The target was the JHE-like toxin PirA from Pseudomonas aeruginosa: MEEKNSETQLIDRDADQVVSESPQGEKSVMQVRADLMVPAHQSAQGARWDTPIIPEIHPSYYVSNSGPADIVRAIFYWSHSFTSKWFEYSDVTVARGATERLSAPGNSLYYSKVVVFNDTDKPAYVSVSVAR

The starting antibody Fv, with heavy (H:) and light (L:) chains each numbered sequentially, was: VH: EVKLVESGGGLVAPGGSLKLSCAASGFTFSYYGMSWVRQTPEKRLEWVAYITAPGNYKYYPDTVKGRFTISRDNAKNTLYLQMSSLKSEDTAIYYCIRESRNDFYWGQGTTLTVSS VL: DVLMTQTPLSLPVSLGDQASISCRSSQTLLDDDGDTWLEWYLQKPGQSPKLLIYRVSNRFSGVPDRFSGSGSGTDFTLKISRVEAEDLGVYYCFQNYDLPVTFGGGTKLEIK

Co-folded model of the target and the binder:
């Protein structure tokens, strides 16, 4: 959807958000990190989209690892309006210099995020972008 | 002006079945996940089922899994709970609940009694 | 399952007293985003439960400021600074951090 509702639009760039409002004032907010540094033995959120009023089809993502970490793992999580619990849908491992596709489910979701895990002794410079 | 009205409660023998209904009005039903929560005669509250807004995911605690089925008809603005293999510990007031992360809106409840 | 333990089970008070109700969870309710998923409900006689406090300390719309919530991690408190007759009923804590979502056993606030 280029815009499924008049209030929603996807943005493919770091730190910026699509801000749209429902008639009741709720916002659809998306963040995608093109320049993400994941410290050694830590994780970081690479993407987040919250559609708390009207559930939407959430996109798949490309995840790139520029190193120096030799490998990272990226996981697509989703959640319901009911609980704060996050459910894993898919994951990929991304070798240094590689780009992998991290798949979204094909059904409507309220919340999704991409978390990148770096279990190595080196920092990981990661780029996340929307896949179509 | 949100309204949730449960119906279908009654007296059932152990091992029996019963289907509860919840009529929703005053909001866009298809936007909200819905739950059933029951209150025992001892006033204990127990969540028993959840269904997502489109109806594509359903969740139950182990106490009712395999015996209860939540469903919804978004065209009729109605939530259902099909209960089978009923036990005396299922005796409770059953509440229909509209969910969001910051608020559960509760209906008035309908009473199920499981007794021989 | 997250076990929610409330104390006391019964709390007799005089009107105008402060009341304090404790809730303890068997695991942390703090998520990765820094939100803590603990709510308080009041069920007045003959009514369904009504939300008082969400995410530990936020009063729901229309709830008087004599109600306050506090706590962190696994240890939570609801306080009523001056109990009024309309405050009588059963108080429940509730977690929706993890499935199954669970309630505390309840605390009956009553006039002695």
């Amino acid at each position: 959807m280029e815009e499924k509702n008049s209030e929603t639009q996807l943005i493919d760039r770091d730190a910026d958000q699509v801000v749209s409002e429902s008639p009741q004032g709720e916002k659809s907010v998306m963040q995608v990190r093109a320049d993400l540094m994941v410290p050694a033995h830590q994780s970081a959120q690479g993407a987040r989209w919250d559609t708390p009023i009207i559930p939407e089809i959430h996109p798949s993502y490309y995840v790139s690892n520029s190193g120096p970490a030799d490998i990272v793992r990226a996981i697509f999580y989703w959640s319901h309006s009911f609980t704060s619990k996050w459910f894993e849908y898919s994951d990929v491992t991304v070798a240094r210099g590689a780009t992998e596709r991290l798949s979204a489910p094909g059904n409507s979701l309220y919340y999704s995020k991409v978390v990148v895990f770096n279990d190595t002794d080196k920092p990981a410079y990661v780029s996340v972008s929307v896949a179509r | 002006e949100v309204k949730l009205v449960e119906s279908g409660g009654g007296l059932v023998a152990p091992g029996g079945s019963l289907k509860l209904s919840c009529a929703a009005s005053g909001f866009t039903f298809s936007y909200y996940g819905m739950s059933w929560v029951r209150q025992t005669p001892e006033k204990r509250l127990e969540w028993v089922a959840y269904i997502t807004a489109p109806g594509n995911y359903k969740y139950y605690p182990d106490t009712v899994k395999g015996r209860f089925t939540i469903s919804r008809d978004n065209a009729k603005n109605t939530l259902y709970l099909q209960m089978s293999s009923l036990k005396s510990e299922d005796t409770a007031i059953y509440y229909c609940i509209r969910e969001s992360r910051n608020d559960f809106y509760w209906g008035q409840g309908t009473t199920l009694t499981v007794s021989s | 399952d997250v076990l929610m333990t409330q104390t006391p089970l019964s709390l007799p008070v005089s009107l105008g007293d402060q009341a304090s109700i404790s809730c303890r969870s068997s695991q942390t309710l703090l998520d990765d985003d820094g939100d803590t998923w603990l709510e308080w409900y009041l069920q007045k006689p003959g009514q369904s439960p009504k939300l008082l406090i969400y995410r530990v300390s936020n009063r729901f719309s229309g709830v008087p400021d004599r109600f306050s919530g506090s706590g962190s991690g696994t240890d939570f408190t609801l306080k009523i600074s001056r109990v009024e007759a309309e405050d009588l009923g059963v108080y429940y804590c509730f977690q929706n951090y993890d499935l199954p979502v669970t309630f505390g056993g309840g605390t009956k606030l009553e006039i002695k």

Every structure and every effect on binding described here came from computation, and none from experiment.

The first round tried L:Asp98Lys, and the result was a large predicted loss. In the starting design, which served as the baseline, this aspartate in CDR-L3 formed a salt bridge with Lys85 in a loop of the target. With lysine in its place, the complex could not be modelled with confidence. The likely cause was the reversal of charge, which turned an attraction into a repulsion.

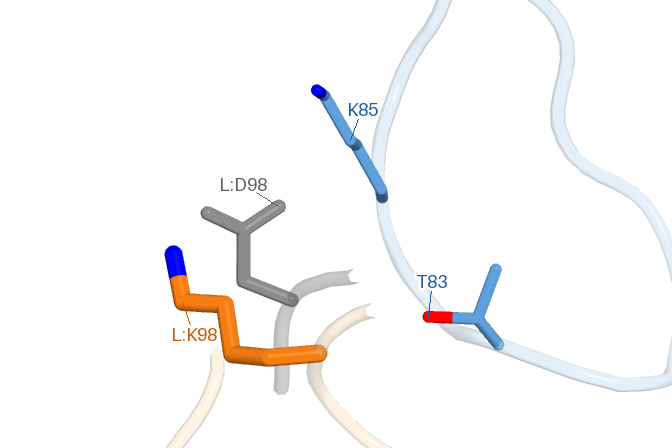
L:Asp98Lys beside target Thr83 and Lys85, with the old side chain in gray, the new one in orange and target residues in blue. These views use one predicted model apiece and draw its polar contacts as dashes; the text counts only contacts that most of the models share.

L:Asp98Arg, in round two, was also predicted to be severely damaging. The salt bridge to the target's Lys85 was again given up, and no reliable binding arrangement emerged. Arginine spreads its charge more widely than lysine and offers more hydrogen bonds, but it is just as positive. Together, the two replacements suggested that this position needed to complement the charge of Lys85, so the aspartate stayed.

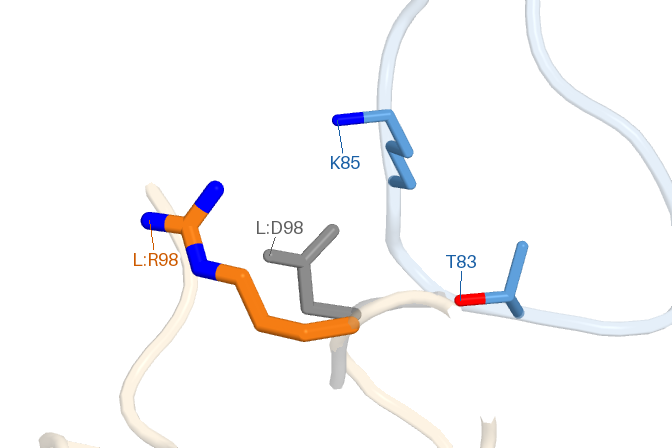
L:Asp98Arg laid onto the earlier design's pose, with target Thr83 and Lys85.

Round three moved to CDR-H2 with H:Tyr50Trp, which was expected to reduce affinity. The tyrosine had rested against the target's His80 and Phe82 while hydrogen bonding to Ser81. The variant's placement on the target was uncertain, so its contacts could not be read. Tryptophan keeps an aromatic surface but is bulkier and lacks the hydroxyl, and either difference could have spoiled the fit. The baseline was unchanged.

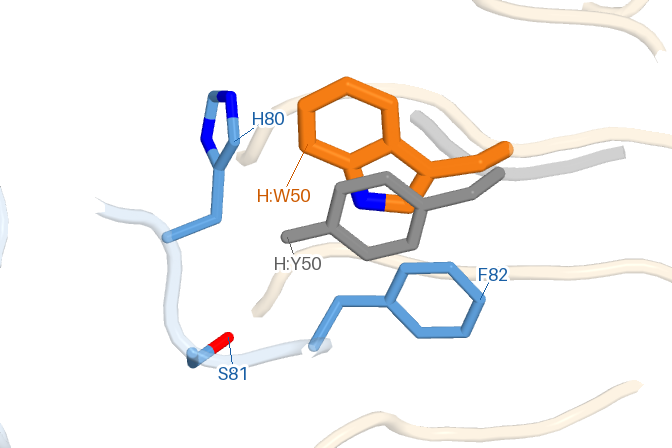
H:Tyr50Trp superimposed on the earlier design's pose, near target His80, Ser81 and Phe82.

Round four tested L:Asp32Gln in CDR-L1, and the predicted effect was positive. The aspartate had only grazed the target's Lys113, whereas the glutamine hydrogen bonded to it and lay against Trp86. A longer, neutral side chain plausibly reached a polar partner while sitting more comfortably beside an aromatic ring.

Nearby, L:Asp33 gained a hydrogen bond to Trp86, and L:Tyr97 gained a backbone hydrogen bond with Ser84 and packing against Lys85. The backbone bonds from L:Asn96 and L:Tyr97 to Thr83 disappeared. This variant became the baseline.

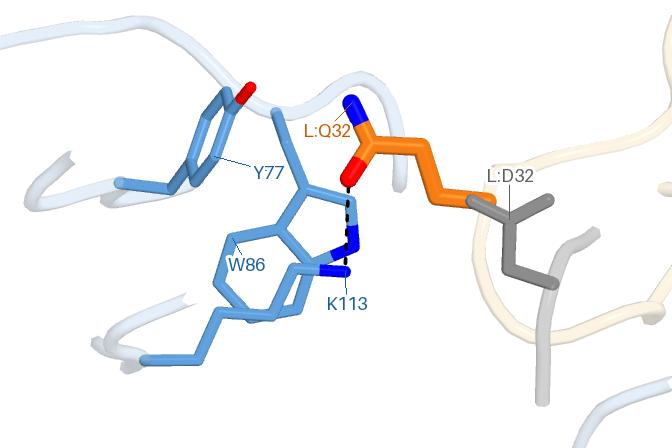
L:Asp32Gln with target Tyr77, Trp86 and Lys113.

In round five, L:Asn96Lys brought a predicted gain. Before and after the replacement, this CDR-L3 residue made the same hydrogen bond with the target's Ser84, main chain to main chain. Elsewhere, L:Asp33 picked up packing against Trp86, and L:Trp37 lost a hydrogen bond to Ser84. The lysine side chain found no clear partner on the target, so the contacts did not explain the gain. It was carried forward alongside L:Gln32.

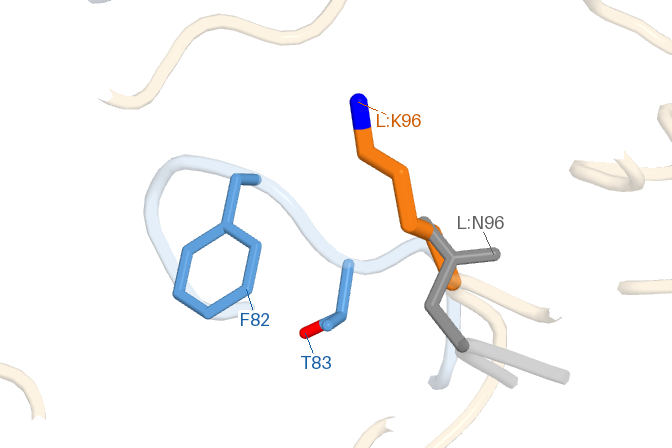
L:Asn96Lys next to target Phe82 and Thr83.

H:Tyr31Trp, the replacement in round six, had a negative predicted effect. In the baseline, this CDR-H1 tyrosine lay against a nonpolar patch formed by the target's Pro23, Ile53 and Ile54. Tryptophan kept only Ile53. In this setting the larger ring apparently covered the patch less well, a reminder that a bigger side chain need not make more contact. Tyrosine was retained.

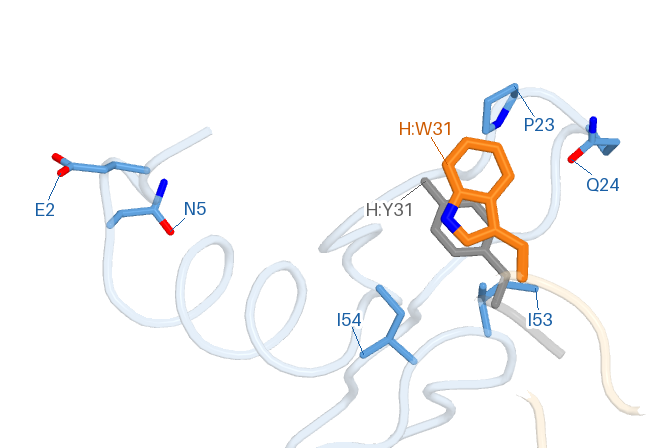
H:Tyr31Trp among target residues including Pro23, Gln24, Ile53 and Ile54.

Round seven introduced H:Gly33Glu, which was expected to reduce affinity sharply. This CDR-H1 glycine had no consistent contact with the target, yet the glutamate variant yielded no trustworthy model of the complex. Glycine may have mattered for the room it left or the backbone shape it allowed, and a long, charged side chain could have disturbed either. The replacement was dropped.

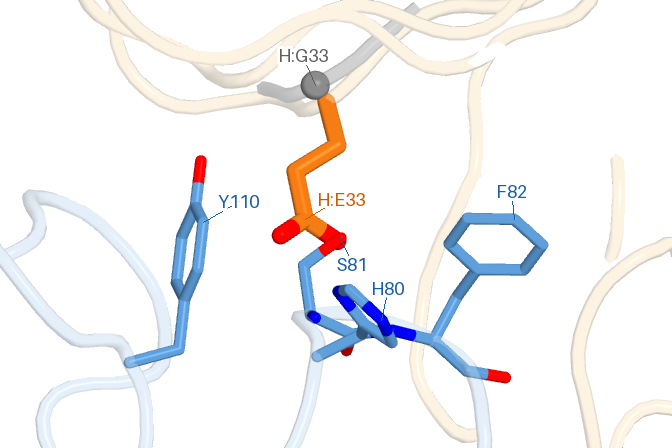
H:Gly33Glu placed on the earlier design's pose, with target His80, Ser81, Phe82 and Tyr110.

For H:Glu99Leu, in round eight, the predicted effect was strongly negative. The CDR-H3 glutamate had packed against the target's Phe82. Leucine did the same, and H:Arg101 now touched that ring as well. A nonpolar side chain beside a phenylalanine would ordinarily seem a good match, and these contacts did not account for the loss. The glutamate may have supported the antibody's own loop structure, and it remained in the baseline.

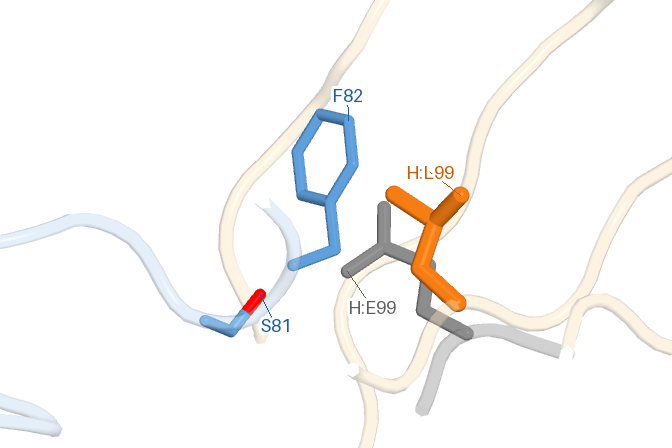
H:Glu99Leu beside target Ser81 and Phe82.

Round nine made the replacement L:Asp33Glu and produced a large predicted loss. This CDR-L1 aspartate formed salt bridges with Arg48 and Lys113, both on strands of the target, and it hydrogen bonded to Trp86 while packing against it. With glutamate, no dependable structure of the complex was obtained. Since the charge was preserved, the extra methylene was the probable culprit, moving the carboxylate away from the spot where it could meet all its partners. Aspartate was kept.

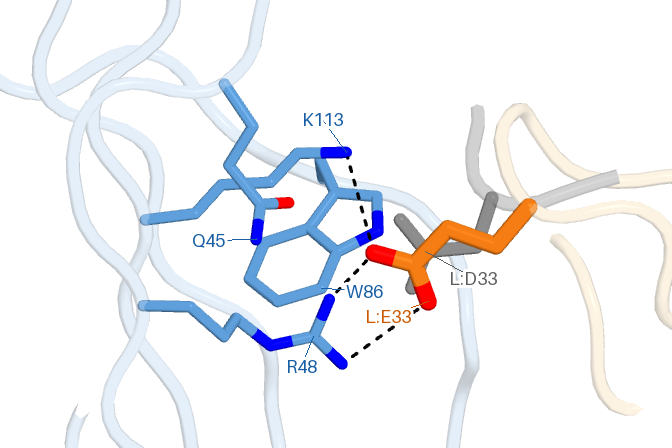
L:Asp33Glu with target Gln45, Arg48, Trp86 and Lys113.

L:Asp31Asn followed in round ten and was predicted to be advantageous. The aspartate, also in CDR-L1, had simply rested against the target's Ser84. Asparagine kept that contact and added a hydrogen bond to the serine's backbone. It is nearly the same size, but its amide can donate a hydrogen bond where a carboxylate cannot, which probably explained the benefit. Although H:Arg101 lost its hydrogen bonds to Ser79 and the backbone of Thr83, the asparagine joined L:Gln32 and L:Lys96 in the baseline.

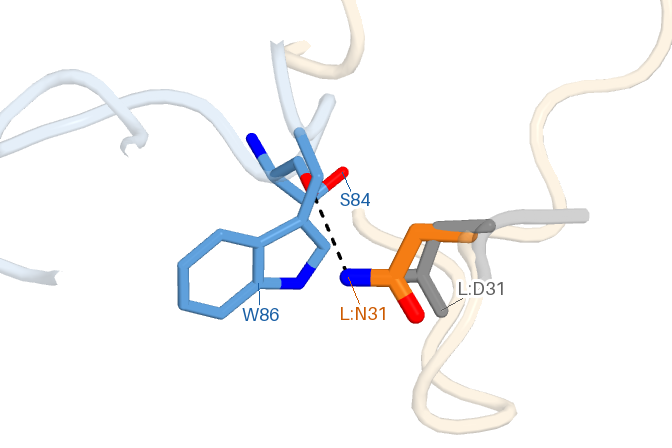
L:Asp31Asn near target Ser84 and Trp86.

In round eleven, L:Tyr97Thr was predicted to be highly damaging. The CDR-L3 tyrosine had made backbone hydrogen bonds with the target's Ser84 and Lys85 and had packed against Lys85. Threonine kept only the backbone bond to Lys85, and the antibody shifted on the target.

H:Tyr31 gained contact with Ile54, and both it and H:Gly33 formed backbone hydrogen bonds to Tyr110. Meanwhile, H:Thr52 left Tyr110, H:Pro54 left Pro55 and L:Trp37 left Phe82. The short, branched threonine seemed unable to hold the target loop as the aromatic ring had, and it was not adopted.

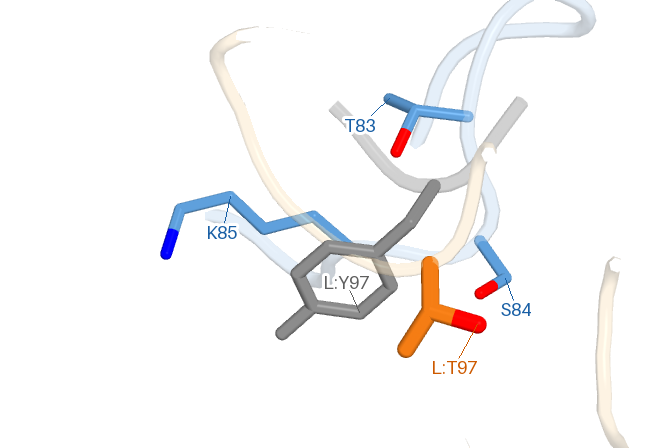
L:Tyr97Thr along target Thr83, Ser84 and Lys85.

Round twelve returned to H:Tyr31Trp, now on the baseline containing L:Asn31, and it was predicted to be tolerated, with essentially no change. Here the tyrosine only brushed the target's Pro23, while tryptophan lay against Pro23 and Ile53. Compared with round six, the tyrosine had less contact to lose, which may explain the different outcome. Tryptophan offered no advantage in either setting, so tyrosine stayed.

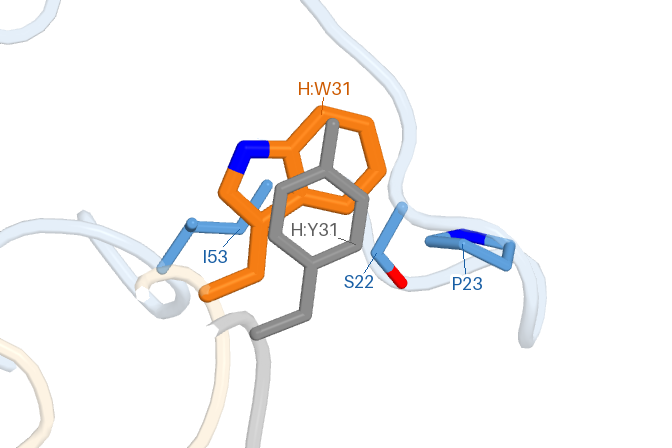
H:Tyr31Trp with target Ser22, Pro23 and Ile53.

The predicted effect of L:Trp37Phe, in round thirteen, was neutral. Both rings at this CDR-L1 position packed against the target's Phe82, Thr83 and Ser84. H:Phe104 gained contact with Phe82, while H:Arg101 lost its hydrogen bond to Tyr111. The smaller aromatic side chain appeared sufficient, but the baseline kept its tryptophan.

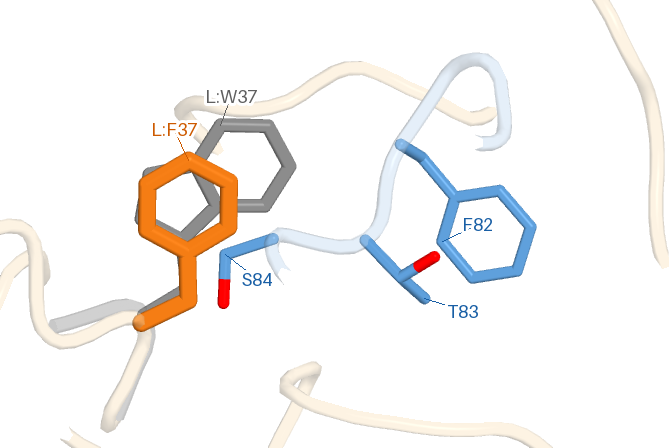
L:Trp37Phe against target Phe82, Thr83 and Ser84.

Round fourteen tried H:Arg101Trp, and a predicted loss followed. The CDR-H3 arginine had hydrogen bonded to the target's Tyr111 and packed against it. With tryptophan, the binding position shifted, and the new ring lay against Ala15 and Asp16 instead. A rigid, bulky ring presumably could not reproduce the reach and polar tip of arginine, and the replacement was set aside.

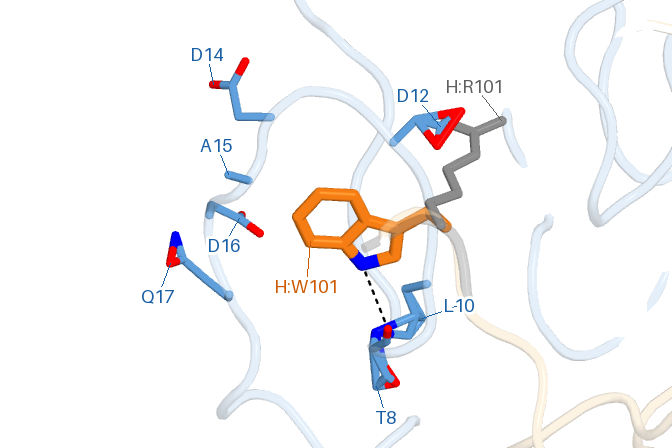
H:Arg101Trp with the old binder laid onto the new pose, near target residues including Asp14, Ala15 and Asp16.

The best design overall was the baseline from round ten, L:Asp31Asn + L:Asp32Gln + L:Asn96Lys. It had a confidently modelled interface and showed a large predicted gain over the start.

Its sequence was: VH: EVKLVESGGGLVAPGGSLKLSCAASGFTFSYYGMSWVRQTPEKRLEWVAYITAPGNYKYYPDTVKGRFTISRDNAKNTLYLQMSSLKSEDTAIYYCIRESRNDFYWGQGTTLTVSS VL: DVLMTQTPLSLPVSLGDQASISCRSSQTLLNQDGDTWLEWYLQKPGQSPKLLIYRVSNRFSGVPDRFSGSGSGTDFTLKISRVEAEDLGVYYCFQKYDLPVTFGGGTKLEIK

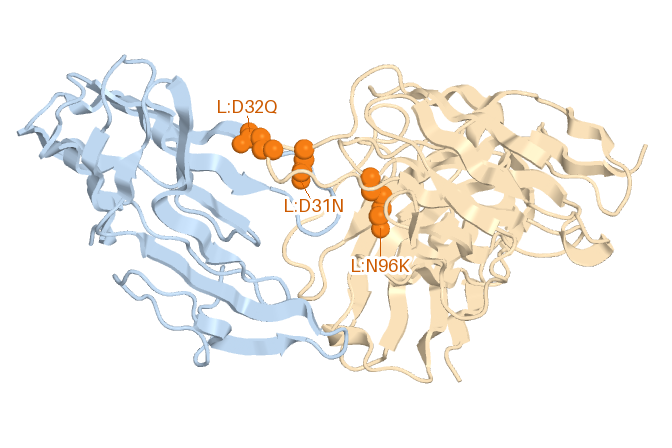
The whole final complex, with the target in pale blue, the binder in pale orange and side chains that differ from the start as orange spheres.

Taken together, the predictions favored a binder built around the target's loop from His80 to Trp86. H:Tyr50, H:Glu99, L:Trp37, L:Leu99 and L:Val101 surrounded Phe82, and phenylalanine served about as well at L:37. CDR-L3 paired with the backbone of Ser84 and Lys85, with tyrosine preferred at L:97 and lysine, for unclear reasons, at L:96.

They also favored aspartate at L:98 facing Lys85, aspartate specifically at L:33 facing Arg48 and Lys113, and arginine at H:101 against Tyr111. Neutral amides did better than aspartates at L:31 and L:32, hydrogen bonding to the Ser84 backbone and to Lys113 respectively.

The predictions argued against positive charge at L:98, a longer acid at L:33, threonine at L:97, glutamate in place of H:Gly33 and leucine in place of H:Glu99. Tryptophan was disfavored at H:50 and H:101 and was at best neutral at H:31. In these models, the target rewarded well-placed polar groups over added bulk.